# A nanobody against a DUF192 domain-containing protein

The site on this DUF192 domain-containing protein mixes nonpolar side chains, acidic groups and exposed backbone across several strands and loops. A binder has to cover the greasy surface while finding hydrogen-bond partners for the polar groups it takes away from water. All structures and binding effects here are evaluated computationally, and none is measured.

Target sequence: MKSRHYAAISSKNINIGDRIATAGKFWDRFRGLLGRPGLEEGEGLLISPCWSIHCFGMKFAIDAIFLDEDFRVVSIHPDMKPGAMASNRKARCVLELKAGEAARHNIQVGEPLIIEPSTR

Starting nanobody: EVQLVESGGGLVQPGGSLRLSCTTSTSIFNFIGTGWYRQAPGKQRELVASIYRGGITVYADSMKGRFTISRDNARNTVFLEMNNLTTEDTAVYYCNALAITGDGDLKQYWGQGTQVTVSS

Backbone model:
């Protein structure tokens, strides 16, 4: 799926992804990820509004980061395999990254993330 | 269409202060975040500060302690208080708002910009 615009997201003022595609609640949240071999570093999907996800139809694992309305991390679900599900009623959106990226960037529950328009 | 109108820019001596305002034509709660960017001649546009829907504020590291973002929800207005200005703060300051539509598209709204010039 082609995305027209990307978001850039930072943790502790360090960029964690600058090709973050966005999706709304009535889209299949993996439509942009279906048919892909996986996510690369810097890529991801931000689903908003969203408080529940499932990985049906995916062919690779992801890290799911649940965020509240202030982009504060409320839970982290690392290495979600195809077919897995997760939810958090406090979330208002979900950031999906390549599996392992949440740990690599030391993303922690309670921290706010920064979202900006990407220049890419 | 959504409109963002900045005001409060101008010429100021080093060490001086300015207050920028940005009024939106719709409720600021329609956005996931509203904030300020700046662009000096020959430089890339950079984040100054953002305030998210739930009220959490974030600042670029270089702005902490000198700049304060706030809002008046009833008037759909976001403010940037700038103190202890230096010549490095000379730039066009832009109001920005971000939304994710029901179709999943990232919408960016920008004001026309207001010039801030810090000069002896």

Numbering runs sequentially along each chain and follows no antibody scheme. Each trial makes replacements in the parent sequence, meaning the best binder so far.

## CDR3 and the central contacts

Trial 1 makes the replacement D103E in CDR3, where the aspartate has no stable contact with the target. The binder's predicted affinity holds about steady, and the parent sequence is unchanged. The glutamate only grazes target G24 and F30, and binder I56 loses a backbone hydrogen bond to target D70. The position is probably too exposed for an extra methylene to matter.

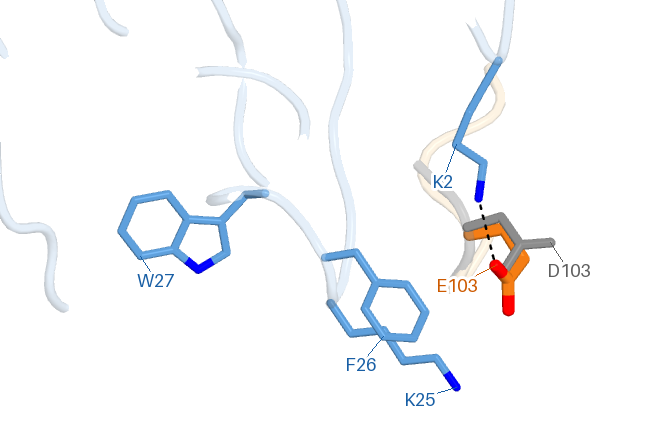
D103E near target K25, F26 and W27, with the old side chain in gray, the new one in orange and target residues in blue. Each close-up shows one of several predicted models, with close polar atoms joined by dashes; the text counts only contacts that most of the models share.

Trial 2 introduces I100L in CDR3, where the isoleucine rests against target T22 and L46. The calculation suggests better binding, and the variant becomes the parent sequence. The leucine meets target T22 and S48, and the pose shifts: binder R53 reaches target E69 and D70, while binder Y52 lets go of target I115. Branching farther from the backbone may fit this surface better, though the gain could also come through the rearrangement.

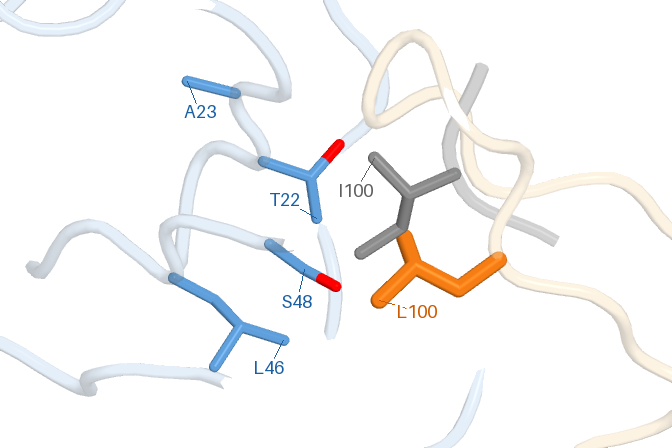
I100L with target T22, A23, L46 and S48.

Trial 3 combines I32G, Y52I and L100V. In CDR1, I32 lies against target F71 and I115; in CDR2, Y52 touches target I114 and hydrogen-bonds to target E116; in CDR3, L100 meets target T22 and S48. One would expect this variant to bind far more weakly than the parent sequence. It cannot be placed reliably on the target. Shrinking these side chains together probably removes too much packing, but their shares cannot be separated.

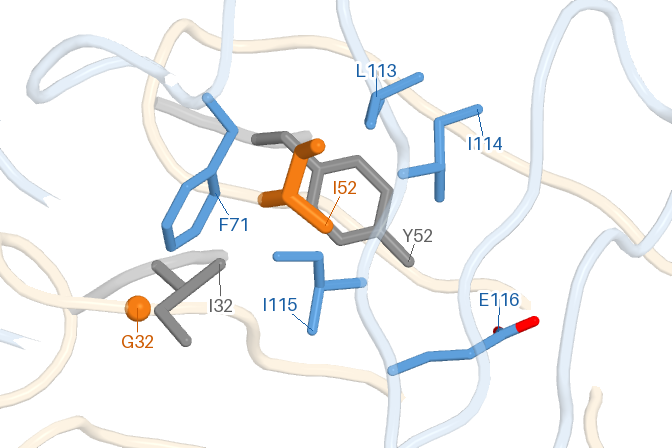
Y52I and I32G with target F71 and L113 through E116.

Trial 4 makes R53Y in CDR2, where the arginine hydrogen-bonds to the backbone of target E69 and leans on target D70. Predicted affinity goes down sharply, and no dependable pose emerges. A broad, rigid ring may be hard to accommodate beside this acidic loop.

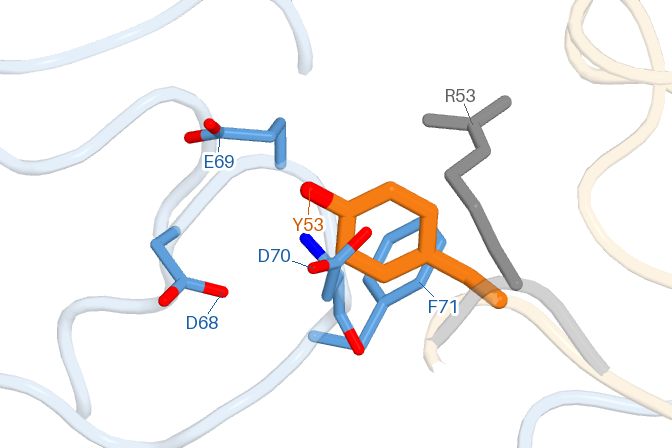
R53Y laid onto the parent sequence's pose, with target D68, E69, D70 and F71.

## CDR3 around target A7, T22 and P117

Trial 5 introduces L106I, at a leucine that contacts target A7 and P117. With this replacement, predicted affinity falls. The binding geometry becomes uncertain. Since the two residues are equally large and similarly nonpolar, the position seems sensitive to shape.

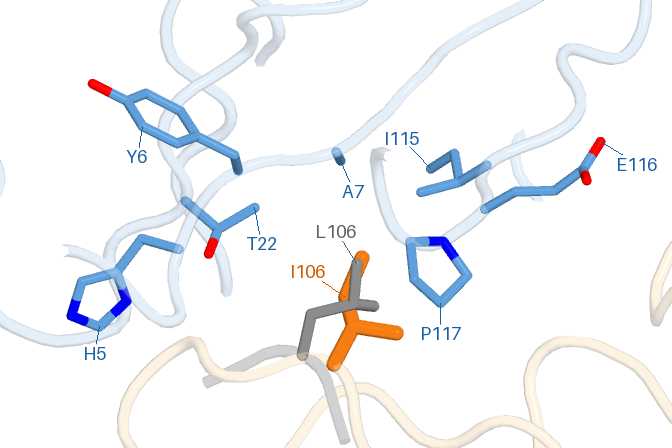
L106I with target H5, Y6, A7, T22 and P117.

Trial 6 makes L106D, at the same leucine beside target A7 and P117. Modelling suggests much poorer binding. There is no trustworthy pose to inspect, but a carboxylate would probably give up water here with little compensation from these nonpolar neighbours.

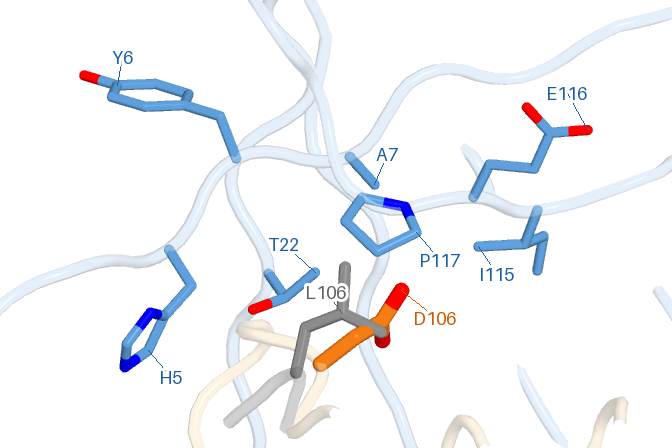
L106D laid onto the parent sequence's pose, with target A7, T22, E116 and P117.

Trial 7 tries L106T, again changing the residue that meets target A7 and P117. The variant is expected to bind far more weakly than the parent sequence, and its placement is unresolved. Threonine is neutral, so charge cannot be the whole problem at this position. Leucine's reach and nonpolar character both appear to count.

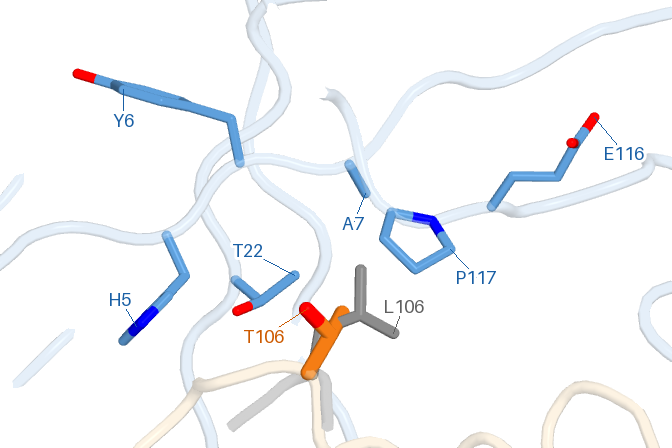
L106T with target H5, Y6, A7, T22 and P117.

Trial 8 introduces G104Q, at a glycine whose backbone hydrogen-bonds to target T22. Predicted affinity goes down. The glutamine keeps that bond and adds contact with target A23 and G24, but the pose moves. Binder framework residues Y37 and L47 gain contacts, while binder I32, Y52 and R53 lose some. Making room for a side chain may cost more across the interface than it returns locally.

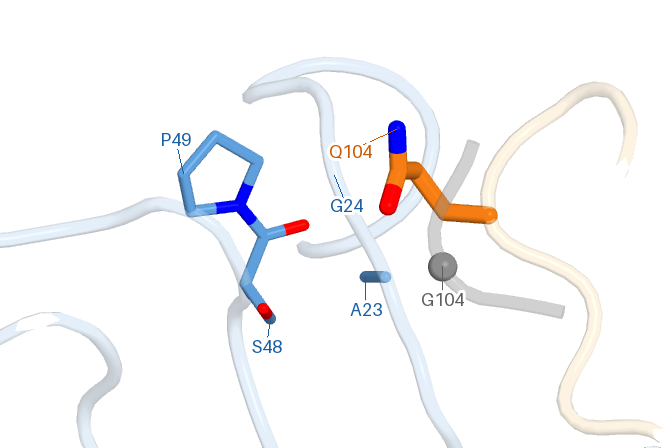
G104Q with target A23, G24, S48 and P49.

Trial 9 combines L98I, D105E and L106N in CDR3. Binder L98 sits against target E116 and P117, binder D105 against target H5, and binder L106 against target A7 and P117. So modified, the binder loses a great deal of predicted affinity and has no well-defined pose. The polar residue at 106 is a plausible cause, given the earlier single replacements, though the others may contribute.

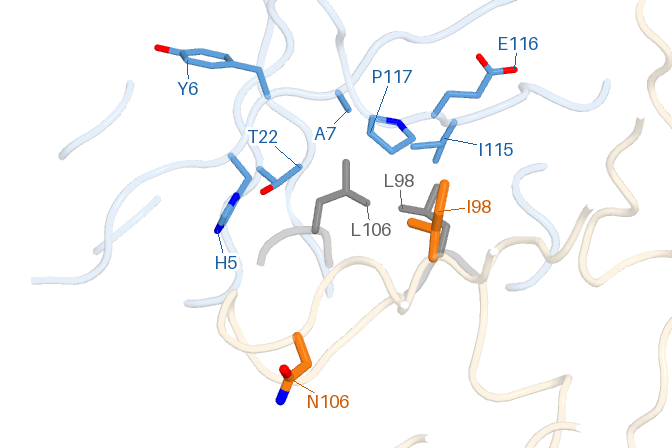
L106N and L98I laid onto the parent sequence's pose, with target H5, A7, E116 and P117.

Trial 10 makes G54N, L100T and D105N. The CDR2 glycine only brushes target D70 and R72, the leucine contacts target T22 and S48, and the aspartate touches target H5. The calculation suggests much poorer binding and yields no reliable complex. Losing the leucine favored in trial 2 could explain this, but that change is not isolated.

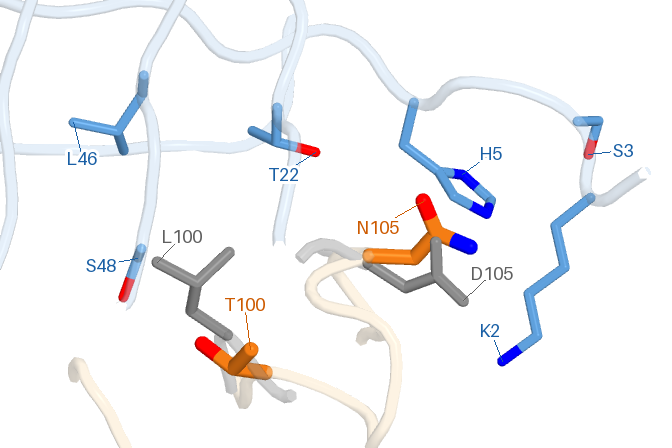
D105N and L100T laid onto the parent sequence's pose, with target H5, T22, L46 and S48.

## CDR2 and the target's acidic loop

Trial 11 combines F29L, I56T and G102D. In CDR1, F29 has no lasting target contact; in CDR2, I56 rests on target P112 and I114; in CDR3, G102 skims target G24, S48 and P49. One would expect this variant to bind far more tightly, and it becomes the parent sequence.

Binder T56 stays against target P112 and hydrogen-bonds to target D70 through both side chain and backbone. Binder D102 forms a backbone-to-backbone hydrogen bond with target K25, while binder L29 remains unengaged. Binder Y37 and L47 gain contacts with target E116 and I114 respectively, and binder I32, Y52 and R53 give some up. Those same exchanges accompany a loss in trial 8, so the hydrogen bonds at 56 and 102 are a likelier explanation, although no single replacement can take the credit.

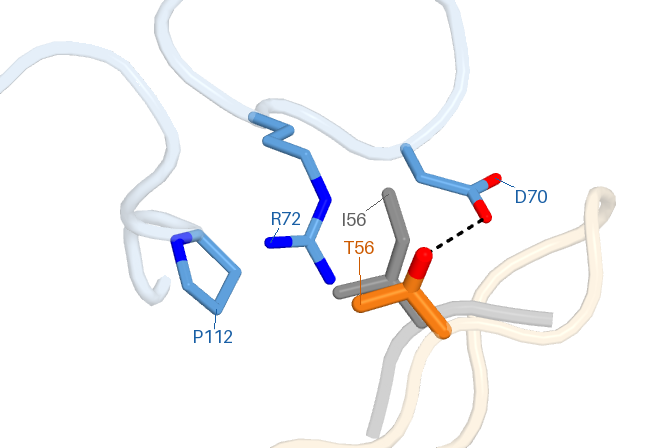
I56T with target D70, R72 and P112, the earlier binder laid onto the new pose.

Trial 12 makes I32Y, T56L and L100T. The isoleucine touches target F71, the threonine bonds to target D70 and contacts target P112, and the leucine meets target T22 and S48. Predicted affinity goes down steeply, leaving no credible pose. Crowding at 32, loss of the hydroxyl at 56 and reduced packing at 100 are all possible causes.

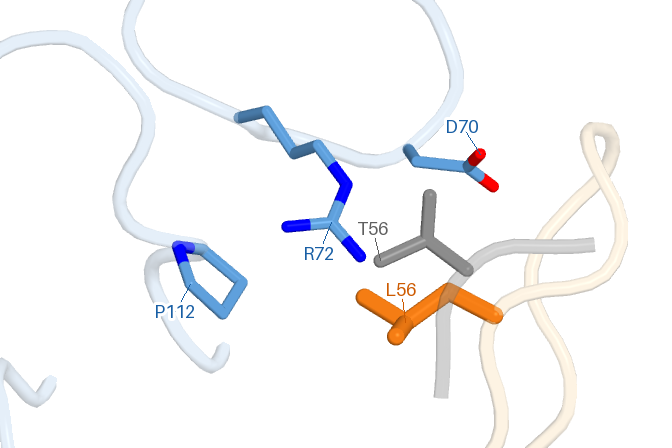
T56L with target D70, R72 and P112.

Trial 13 introduces Y52G. The tyrosine now lies against target D70 and F71 and hydrogen-bonds to the backbone of target L113 and I115. Through this replacement alone, predicted affinity falls a long way. The glycine scarcely reaches target D70, and binder T56 and D61 lose packing against target P112 and N13 respectively. The tyrosine appears to be an anchor, its ring covering the loop while its hydroxyl satisfies exposed backbone.

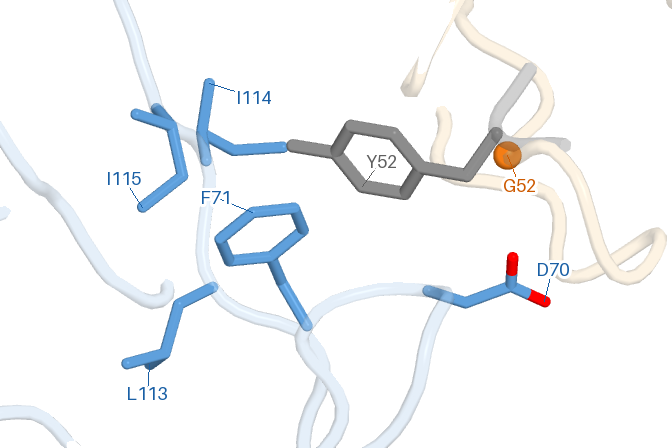
Y52G with target D70, F71, L113, I114 and I115.

Trial 14 makes G54R, at a glycine whose backbone now hydrogen-bonds to target D70. Modelling suggests better binding, and the replacement joins the parent sequence. The arginine keeps the backbone bond, lies along target E69 and D70, and forms a salt bridge with that glutamate. Binder R53 also gains a salt bridge to target E69. A flexible, positive side chain probably complements the loop's negative charge.

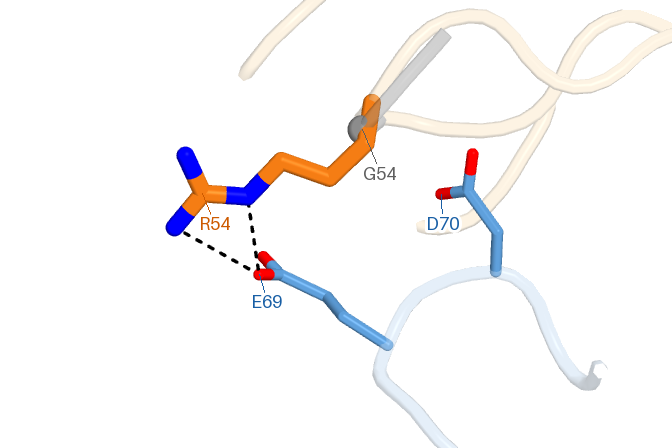
G54R with target E69 and D70.

Trial 15 tries G55H at the next glycine, which also bonds to target D70 through its backbone. The variant is expected to bind more weakly than the parent sequence. The histidine retains that bond and adds no contact of its own. Binder CDR3 gains contacts with target H5 and P49, but its L98 leaves target E116. These changes do not clearly explain the loss; the turn may prefer glycine's backbone freedom.

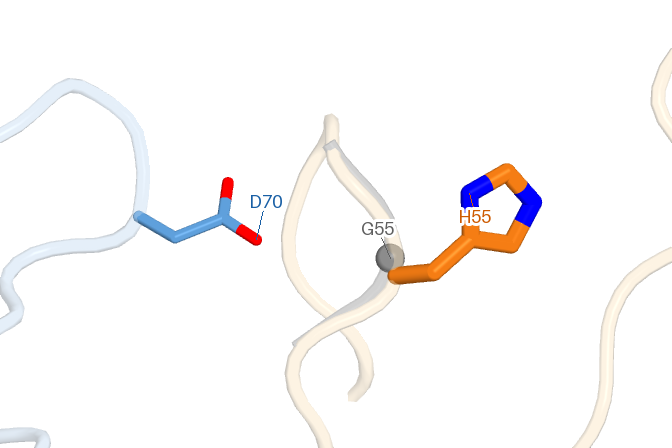
G55H with target D70.

Trial 16 introduces R53P, at an arginine that forms a salt bridge with target E69 and a backbone hydrogen bond with target D70. Predicted affinity stays about the same, and the parent sequence keeps R53. The proline makes only glancing contact with those residues. The arginine's interactions therefore seem dispensable here, perhaps because binder R54 already engages target E69.

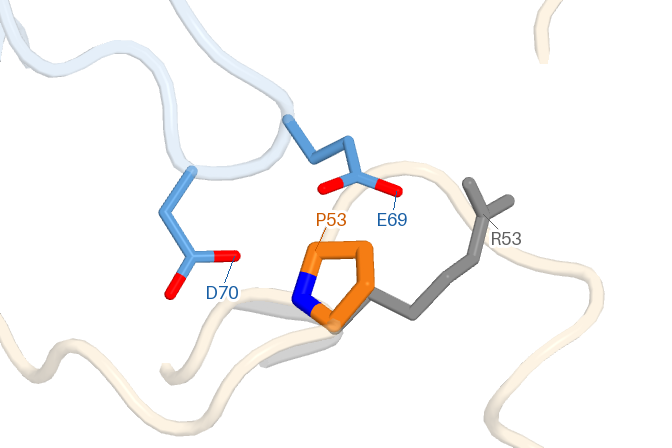
R53P with target E69 and D70.

## The rim and the target's I114 to P117 strand

Trial 17 combines N30R in CDR1 with D103Y and K107R in CDR3. Binder N30 and K107 have no persistent target contact, and binder D103 just brushes target G24. With these replacements, predicted affinity holds roughly steady, and none is carried forward. The tyrosine rests on target K25, neither arginine engages, and binder T56 loses packing against target R72. These peripheral positions appear to contribute little.

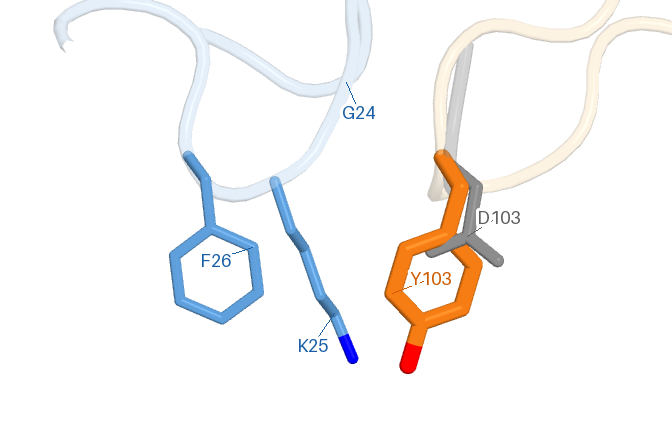
D103Y with target G24, K25 and F26.

Trial 18 makes Q108R in CDR3, where the glutamine lies against target P117. The calculation suggests poorer binding. The arginine keeps that contact and hydrogen-bonds to the proline's backbone. However, binder L47 and L98 lose contact with target E116, and binder Y59 loses its backbone bond to target N13. Those losses may outweigh the new bond.

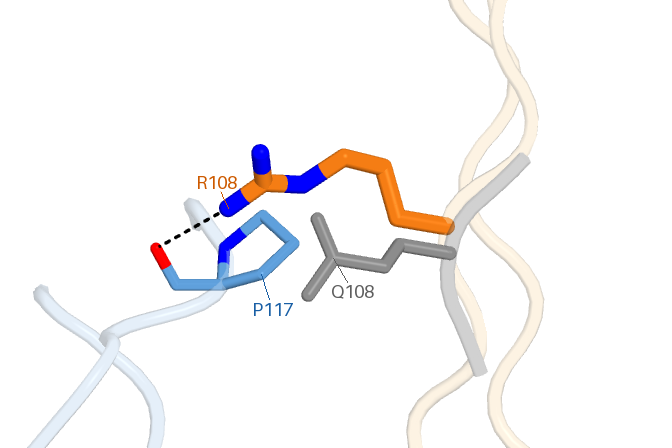
Q108R with target P117.

Trial 19 combines Y52F, L98I and G104T. The tyrosine covers target D70 and F71 and bonds to the backbone of target L113 and I115. The leucine contacts target E116 and P117, and the glycine's backbone bonds to target T22. One would expect far weaker binding than with the parent sequence, and no reliable pose is found. Phenylalanine lacks the bonding hydroxyl, but branching near the backbone at 98 or 104 could also be responsible.

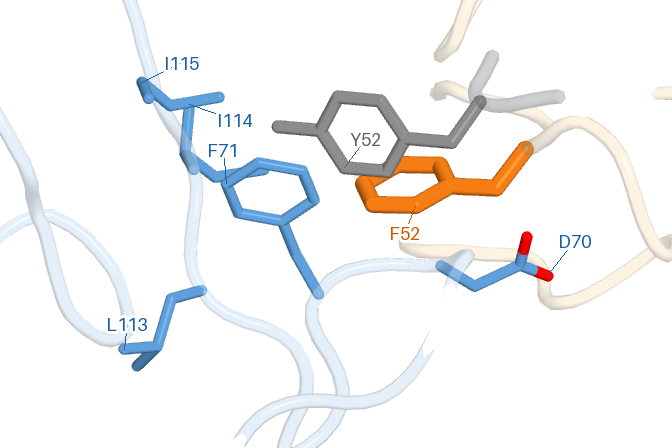
Y52F with target D70, F71, L113, I114 and I115.

## The interface as a whole

The best design comes from trial 14 and carries F29L, G54R, I56T, I100L and G102D. It has a confidently modelled interface and is predicted to bind far better than the starting nanobody.

Final sequence: EVQLVESGGGLVQPGGSLRLSCTTSTSILNFIGTGWYRQAPGKQRELVASIYRRGTTVYADSMKGRFTISRDNARNTVFLEMNNLTTEDTAVYYCNALALTDDGDLKQYWGQGTQVTVSS

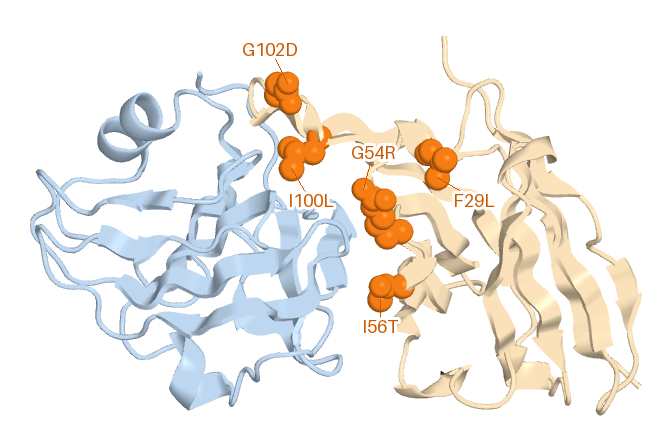
The final complex, with the target in pale blue, the binder in pale orange and side chains that differ from the start as orange spheres.

The predictions favor a CDR2 matched to the target's acidic loop and nearby backbone. That means tyrosine at binder position 52 for packing and hydrogen bonding, arginine at 54 facing target E69, and glycine at 55. Threonine at 56 offers target D70 a hydroxyl, although its benefit is seen only together with F29L and G102D.

In CDR3, they favor leucine at 100 against target T22 and S48, leucine at 106 against target A7, and glycine at 104. Binder Y37, L47, V58, L98 and Q108 cover the target's I114 to P117 strand, and binder I32 meets target F71, though of these only Q108 is tested alone.

The predictions argue against isoleucine or small polar residues at binder position 106, tyrosine at 53, arginine at 108 and removal of the side chain at 52. Position 103 appears tolerant, as does 53 toward proline. An added contact is not enough by itself: the modelled interface seems to reward one only when the surrounding fit is preserved or improved.